# Design review: a minibinder against a Lactobacillus lipase

The target is a lipase from Lactobacillus, and the sequence used here may be a single domain of it.

Target sequence: MEGPEEIKKFLSQNNEGKSLTREELLKQVEAARALFKATDEKREAGLPHEIPEVDQFNDLLYGLDPKYNLLDVYLPSERQAGSPIPVIINIHGGGWIYGTKETYQIYCLSLAKYGFAVVNASYRLAPSVQFPAELEDLNQVFQWICKPEHAERYQLDLKNIFVIGDSAGAQMAEQLLVAYTNSEYRKHFGYQVPKLNIKAAVLNCGAYLLAQTDYMAGPSEIYFTPEVRIKNHDQLNAEKYLTSKMPPLFLMTATEDFLRDSTFLLSGYLRAKGIYHELHSYGDSDAPRLHDFQLHLDDPIATKCTSEEIEFFRKYMSS

The site combines a helical stretch of hydrophobic and basic side chains with loops bearing acidic and nonpolar ones. The binder has 63 residues, with two strands lying between two helices in its sequence.

Starting binder: MTLREKAMKILKEIAEEKGIDLPEFIMVFLRNGRAYLYWPGATQEEVKIAYELGKEVLKRLKS

A model of the two together, with the target as the first chain:
């Protein structure tokens, strides 16, 4: 290291991407999947997949893929028949390569206990698909929800829709919200605005600013291929299209979240555009928290975080 | 050796020195002058360990 400027340059050179062969990239994908699976298994060991406080309507088909285009609806068991219930749409994380509605079932049941209908969807995953296929699937979830027969059958209050997403799911939630609030961005996808009112959203530990950063270096390059990064640049550049029509946002990160700075950068973009949001970071030097800590139901800080997010949703509910 | 590979080597050296068992697969992310560990299935005690290891990795990278 030669001088102060070379030391600064060295320290600022973090995980800059190398050009990987597809074979090398697929090996990284398998390693990441194993990591996510082990994490899920450890977190969920001994926890119930059925609880008396919540009724489940499982494996409802919303699209063409018979394995991945399935969603569940979770309803509080103590509910008044025929009365609409405010809705949380869960968009699961897993780095665009991993996860299903089952990996988030226990978490989503805990959300339903707060008096919400929870829609918990699977979507197709890389490497079987590439960007924007996962957004296409998630758009179909929103279109499924706003159909009158589904809203009536499952008591979905279309005037009070809330979105929660974490990690890759937070990123896709951001993209969908931009597409639903800015017609210039939406035309890149060909989506229609769903006939429902999204009143607020929670974005947990998300990866944002994909067009301006290298936060997605590594296994997720199998979804955001070199071809995608060129061909779909405008679609990846969601933050260019943020407007004041965005719903109120609760941005969440943790002191040791490896995506923490992505959340701070998004907050700066939102602030510059006059878009209302709250920025929340959990943990401190005595009690640090990692990426996606909110999924750990045995953690009091996770419970505190979730209760604050629910209160944020209640704040923006319409009568 | 890439910066990430150097950070992983340092992480393993620190863990050996301190008698800390690292998971079979662990990741180190270097972002904006910080080192972050992603530790699968970390308990709350292991989260504190990961936090301290990240600080030590960064300290040794600077030396």
């Amino acid at each position: 290291m030669e001088g102060p400027e070379e030391i600064k340059k060295f320290l600022s050179q973090n995980n800059e991407g190398k050009s990987l062969t597809r074979e090398e990239l697929l090996k990284q994908v398998e390693a990441a999947r194993a990591l996510f699976k082990a994490t899920d298994e450890k977190r969920e060991a001994g926890l119930p997949h059925e609880i008396p406080e919540v009724d489940q309507f499982n494996d409802l088909l919303y699209g063409l893929d018979p394995k991945y285009n399935l969603l569940d609806v979770y309803l509080p068991s103590e509910r008044q028949a025929g009365s609409p219930i405010p809705v949380i749409i869960n968009i699961h994380g897993g780095g665009w390569i991993y996860g299903t509605k089952e990996t988030y079932q226990i978490y989503c049941l805990s959300l339903a206990k707060y008096g919400f209908a929870v829609v918990n969807a699977s979507y197709r995953l890389a490497p079987s698909v590439q960007f924007p296929a996962e957004l296409e699937d998630l758009n179909q979830v929103f279109q499924w929800i706003c159909k009158p027969e589904h809203a009536e059958r499952y008591q979905l209050d279309l005037k009070n829709i809330f979105v929660i997403g974490d990690s890759a799911g937070a990123q896709m939630a951001e993209q969908l919200l931009v597409a639903y609030t800015n017609s210039e961005y939406r035309k890149h996808f060909g989506y229609q605005v769903p006939k429902l009112n999204i009143k607020a959203a929670v974005l947990n530990c998300g990866a944002y600013l994909l067009a301006q950063t290298d936060y997605m270096a590594g296994p997720s390059e199998i979804y955001f291929t070199p071809e995608v990064r060129i061909k779909n640049h405008d679609q990846l550049n969601a933050e260019k299209y943020l407007t004041s029509k965005m719903p109120p946002l609760f941005l969440m990160t943790a002191t040791e979240d490896f995506l923490r700075d992505s959340t701070f950068l998004l907050s700066g973009y939102l602030r510059a555009k006059g878009i209302y949001h709250e920025l929340h970071s959990y943990g401190d030097s005595d009690a640090p928290r990692l990426h996606d800590f909110q999924l750990h139901l045995d953690d009091p800080i996770a419970t505190k975080c979730t209760s604050e997010e629910i209160e944020f949703f209640r704040k923006y509910m319409s009568s | 050796m890439t910066l990430r590979e150097k950070a992983m080597k340092i992480l393993k050296e620190i863990a050996e020195e301190k008698g800390i068992d690292l998971p079979e697969f662990i990741m180190v992310f270097l972002r904006n002058g910080r080192a972050y560990l992603y530790w699968p299935g970390a308990t709350q005690e292991e989260v504190k360990i990961a936090y301290e290891l990240g600080k030590e990795v960064l300290k040794r990278l600077k030396s």

All structures and binding outcomes here come from computation, with none measured. Each mutant is compared with the reference, meaning the best design up to that point, and substitution positions always refer to the binder.

## The loops and second strand

G to A at position 41 produces tighter predicted binding. In the loop after the second strand, the glycine offers only a backbone hydrogen bond to target K42. Alanine keeps that bond and also rests against target T39, K42 and R43, while the backbone of binder P40 gains its own bond to target K42. The methyl group probably fills a small space against the target helix and may steady the loop. This mutant becomes the reference.

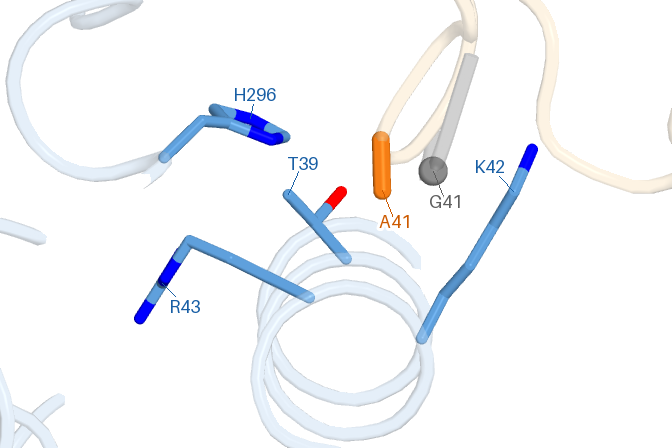
G to A at position 41 beside target T39, K42, R43 and H296, with the old side chain in gray, the new in orange and target residues in blue. Throughout, dashed lines are the polar contacts of just the one model drawn; some don't hold up in repeat predictions, and the text doesn't count them.

In this model, N to I at position 32 with P to E at position 40 appears to leave the binder far worse at binding. Binder N32, between the strands, hydrogen bonds to target D261, and binder P40 lies against target L35 and T39. The mutant cannot be placed reliably. Isoleucine's side chain cannot hydrogen bond, and glutamate replaces a rigid ring with a flexible acid, so either could be responsible.

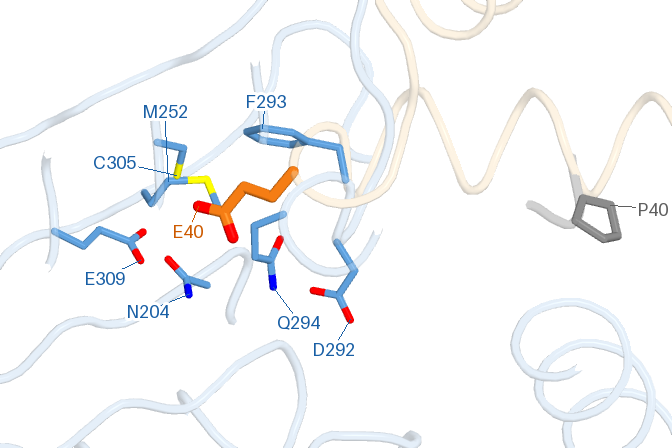
P to E at position 40, overlaid on the reference pose, with target residues including D292, F293 and Q294.

The predicted effect of Y to E at position 36, judged against the reference, is a large reduction in binding. This second-strand tyrosine lies across target E256, D257 and F258. With glutamate, no dependable binding arrangement emerges. The likely cost is twofold: a broad packing surface disappears, and a negative charge arrives beside two target acids.

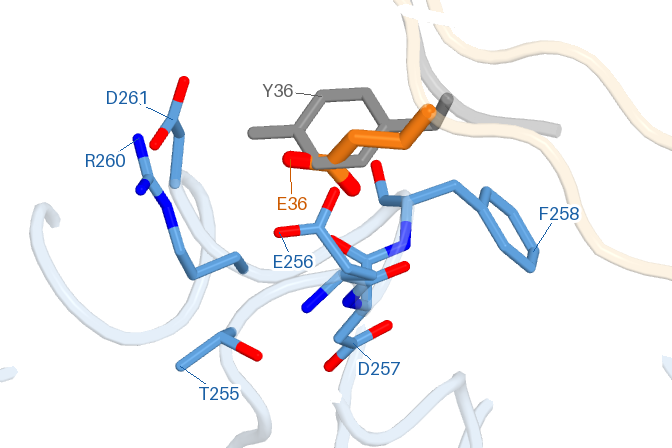
Y to E at position 36, overlaid on the reference pose, near target E256, D257, F258 and R260.

## The strands and second helix

With Y to R at position 38 and E to Y at position 46, the mutant is predicted to bind more weakly than the reference. Binder Y38, on the second strand, contacts target L35 and F258, while binder E46, on the second helix, forms a salt bridge with target K42. The mutant's placement is uncertain. Charge on a hydrophobic patch and loss of the ion pair are both plausible penalties, and they cannot be separated here.

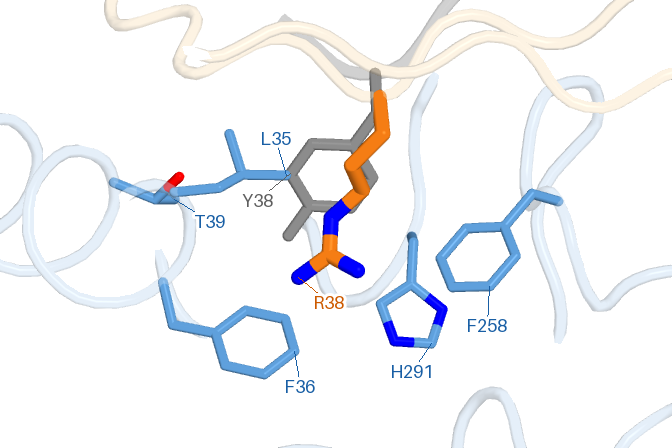
Y to R at position 38 among target L35, F36, T39, F258 and H291.

R to Q at position 31, together with V to L at position 47, weakens modelled binding. Binder R31, on the first strand, leans on target Y215 and hydrogen bonds to the backbone of target F258. Binder V47, on the second helix, meets target P288 and L290. No trustworthy pose shows what replaces these contacts. Glutamine may lack arginine's reach, leucine may be too bulky, or both.

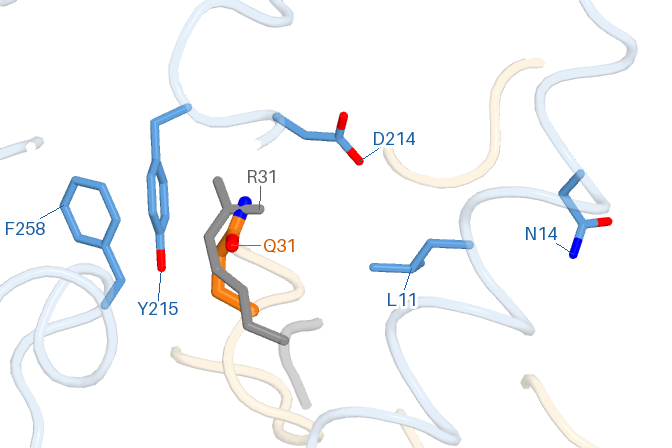
R to Q at position 31 with target D214, Y215 and F258.

What Y to F at position 51 produces is weaker predicted binding. Both rings sit on the second helix against target E256, S285 and P288, so the contacts do not explain the loss. The hydroxyl may suit this partly polar surface, although no specific hydrogen bond is seen.

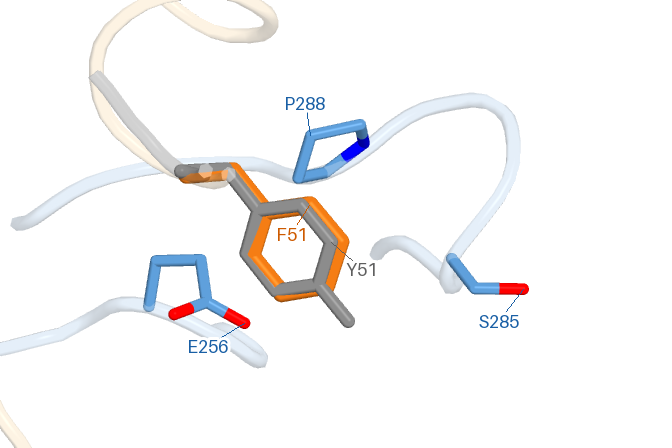
Y to F at position 51 beside target E256, S285 and P288.

In the model, L to Y at position 30 appears to leave the binder no better or worse at binding. Neither side chain holds a consistent target contact from this first-strand position, which fits the lack of a clear difference. The reference keeps its leucine.

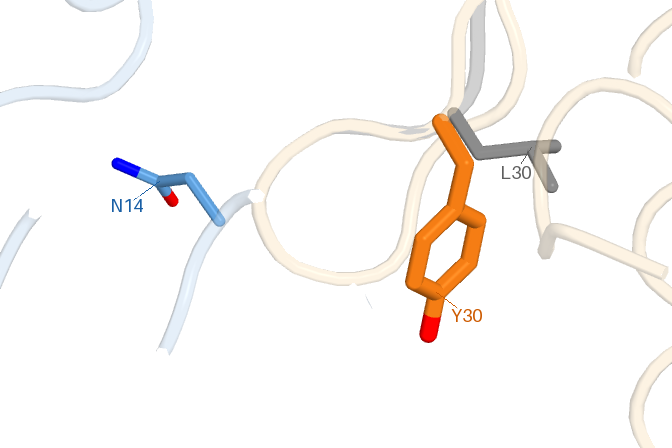
L to Y at position 30 with target N14.

The computed effect of Y to I at position 38 with V to K at position 47 is a large reduction in binding. The original residues cover two nonpolar patches, target L35 and F258 for the tyrosine and target P288 and L290 for the valine. The mutant finds no convincing pose. Isoleucine may fail to span the first patch, and lysine brings length and charge to the second, but their shares of the loss are unknown.

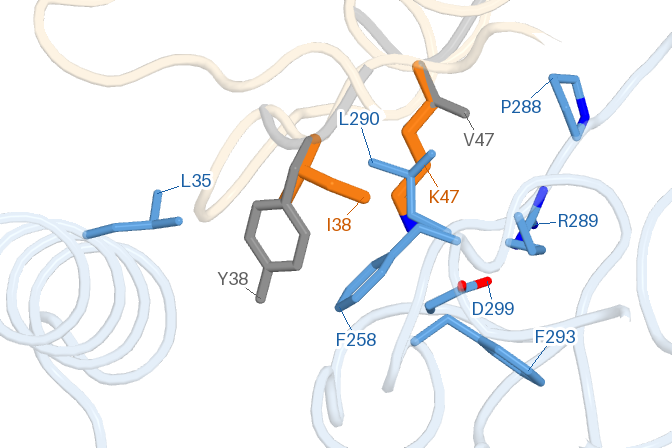
Y to I at position 38 and V to K at position 47, overlaid on the reference pose, near target L35, F258, P288 and L290.

Set against the reference, the mutant with E to K at position 52 and L to I at position 58 is predicted to bind more tightly. Both positions are on the second helix, and neither touches the target consistently before or after. Elsewhere, binder R34 stops pressing against target R260. That might ease repulsion between the arginines, but the contacts give no clear explanation. Both substitutions join A41 in the new reference.

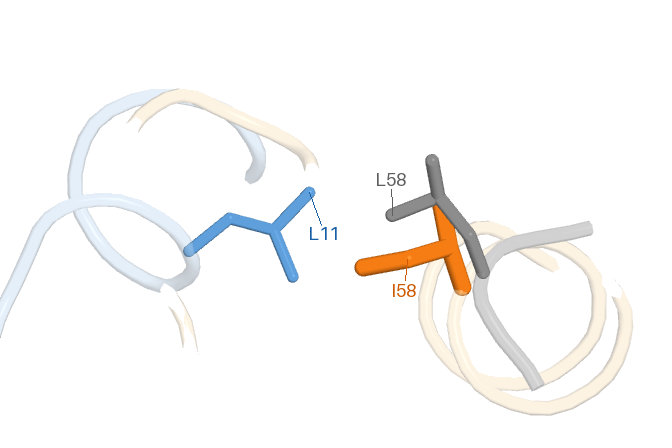
L to I at position 58 with target L11.

K to E at position 9, paired with V to L at position 47, weakens predicted binding. Position 9, on the first helix, has no lasting target contact with either residue. Leucine meets target P288 and L290 as valine does, but binder A41 loses its contact with target T39. Leucine at 47 now appears in two unfavorable mutants, which suggests a cost of extra bulk, though neither mutant isolates it.

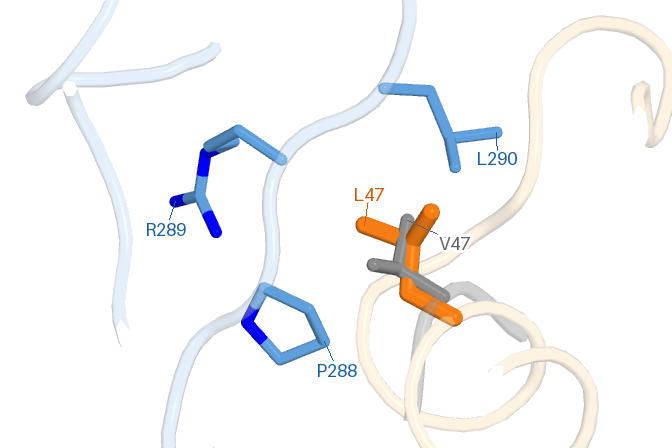
V to L at position 47 beside target P288, R289 and L290.

## The loop facing the target helix

P to E at position 40, on its own, produces far weaker predicted binding. In the current reference, the proline nestles against target L35, A38 and T39, and its backbone hydrogen bonds to target K42. The glutamate mutant has no reliable placement. This substitution is thus enough for a large loss, and the earlier pairing says little about isoleucine at position 32.

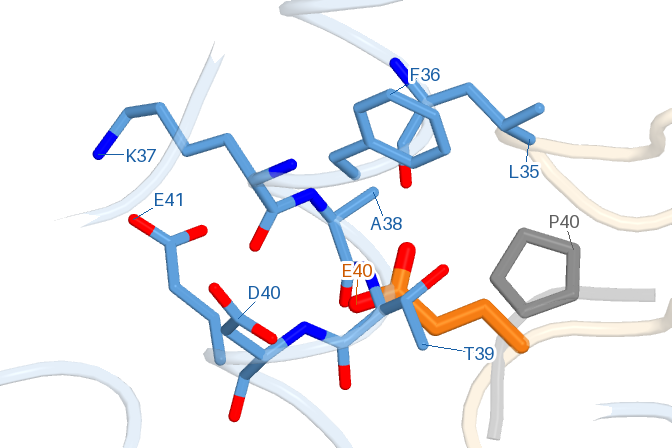
P to E at position 40, overlaid on the reference pose, along target residues including L35, A38 and T39.

In this model, P to K at position 40 appears to leave the binder much worse at binding. Of the proline's contacts, lysine retains only target T39, and the binder shifts. New contacts do not compensate: binder R4 bonds to the backbone of target Q13, and binder R34 and K48 meet target R260 and P288, respectively. Since both charges fare badly, the likely requirement is proline's compact ring and constrained backbone.

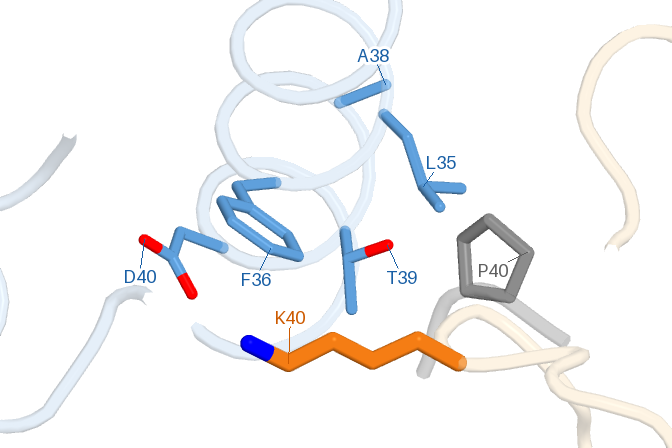
P to K at position 40 near target L35, A38 and T39.

## The target loops and neighboring helical surface

The effect of V to W at position 47 on predicted binding is a large reduction. Tryptophan keeps target L290, gives up target P288 and reaches target R289, F293 and H296. Binder R34 and K48 gain contacts with target R260 and P288, but binder Y38 loses target F258, and binder P40 loses both target T39 and its bond to target K42. The large ring seems to win its contacts by disturbing the fit nearby.

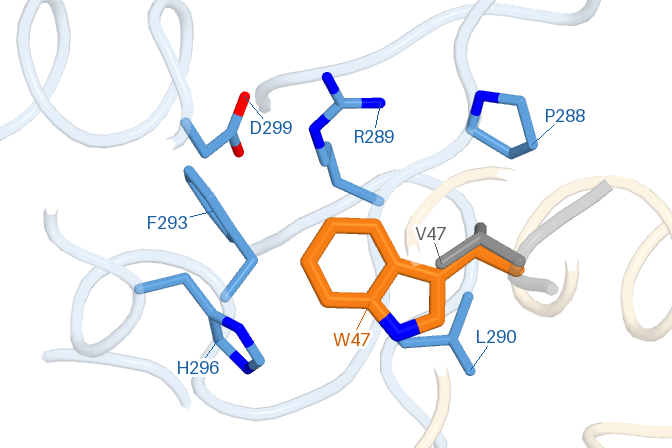
V to W at position 47 among target P288, R289, L290, F293 and H296.

As for F to N at position 29, the mutant is expected to bind more weakly than the reference. Both residues touch target F258 from the first strand. A small polar amide is presumably a poorer partner for that aromatic ring than another phenylalanine, even though the contact survives.

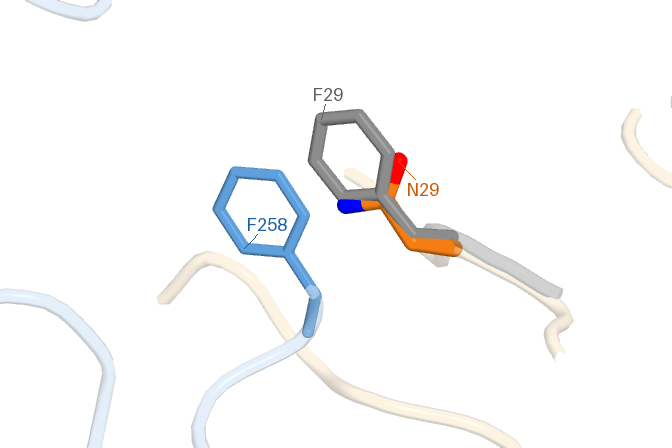
F to N at position 29 beside target F258.

R to E at position 34, combined with Y to F at position 51, greatly weakens computed binding. Binder R34, on the second strand, hydrogen bonds to the backbone of target T255 and forms a salt bridge with target E256, despite lying near target R260. Glutamate loses both bonds and puts like charge beside target E256. The ring at position 51 still meets target E256 and P288. Phenylalanine alone gives a smaller loss on an earlier reference, so the charge reversal probably adds to the damage.

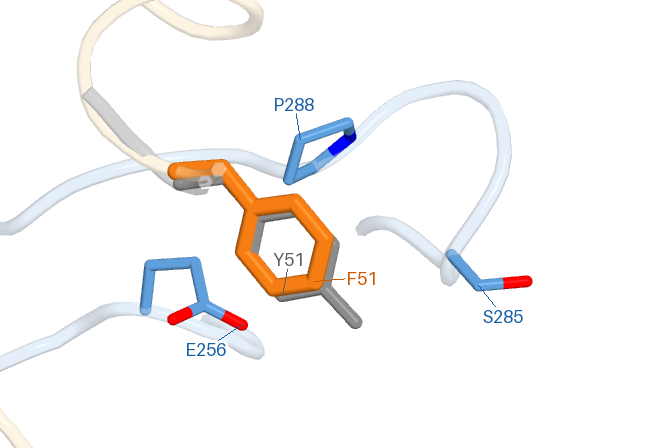
Y to F at position 51 with target E256, S285 and P288.

Y to K at position 38 and A to D at position 41 together produce far weaker predicted binding. In the reference, the tyrosine covers target L35, F36 and F258, and the alanine fits against target T39, K42 and R43. The model cannot settle on a pose for the mutant. Lysine is probably a poor match for the hydrophobic patch, and aspartate may be too large despite the basic residues nearby, but neither effect is isolated.

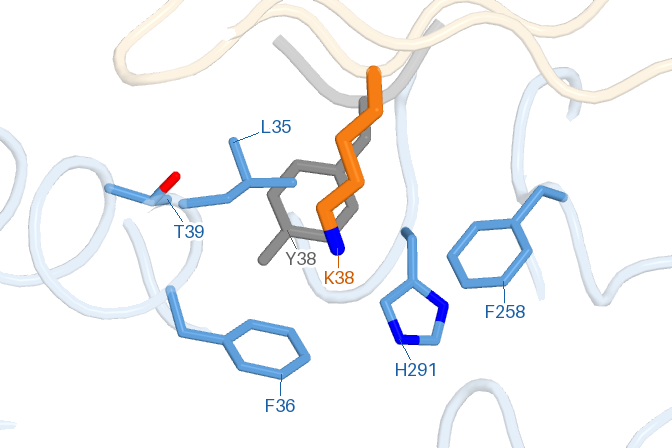
Y to K at position 38 among target L35, F36, T39, F258 and H291.

In this model, L to Q at position 3 with V to A at position 47 appears to leave the binder better at binding. On the first helix, leucine's packing against target F10 gives way to a glancing contact between glutamine and target E16. Alanine keeps target P288 and releases target L290, while binder Q44 and K48 come to rest on target R289 and P288, respectively. A smaller residue may let the second helix settle against this loop, consistent with the losses in mutants carrying leucine, lysine or tryptophan there. Position 3 may also contribute, and both substitutions are kept.

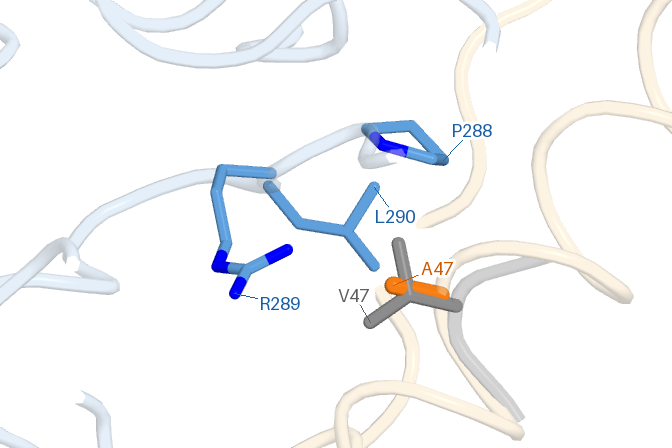
V to A at position 47 beside target P288, R289 and L290.

## The interface as a whole

This last mutant is the best design overall, with a confidently modelled interface and far better predicted binding than the start. It carries L to Q at position 3, G to A at position 41, V to A at position 47, E to K at position 52 and L to I at position 58.

Final binder: MTQREKAMKILKEIAEEKGIDLPEFIMVFLRNGRAYLYWPAATQEEAKIAYKLGKEVIKRLKS

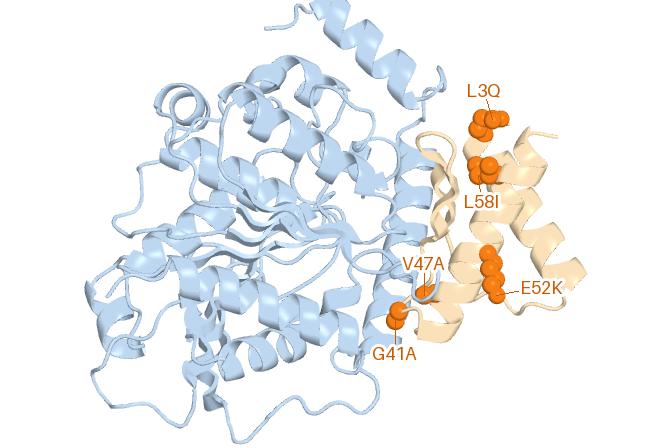
The final complex, with the target in pale blue, the binder in pale orange and side chains that differ from the start as orange spheres.

The predictions favor aromatic side chains at binder positions 29, 36 and 38, gathered around target F258, with binder Y38 also reaching target L35 and F36. Around them, they favor complementary polar groups, notably binder R34 against target E256. The final model also pairs binder R31, N32 and E46 with target D214, D261 and K42, respectively, although none of these polar positions is tested alone.

Against the target helix, the preference is for compact residues, proline at binder position 40 and alanine at 41. Near target P288, it is for tyrosine over phenylalanine at binder position 51 and apparently a small side chain at 47. Binder Q3, K52 and I58 belong to favorable pairs, but their individual value is unknown. The predictions argue against charge at binder position 40, an acid facing target E256 and D257, bulk at binder position 47, and any loss of the aromatic rings around target F258.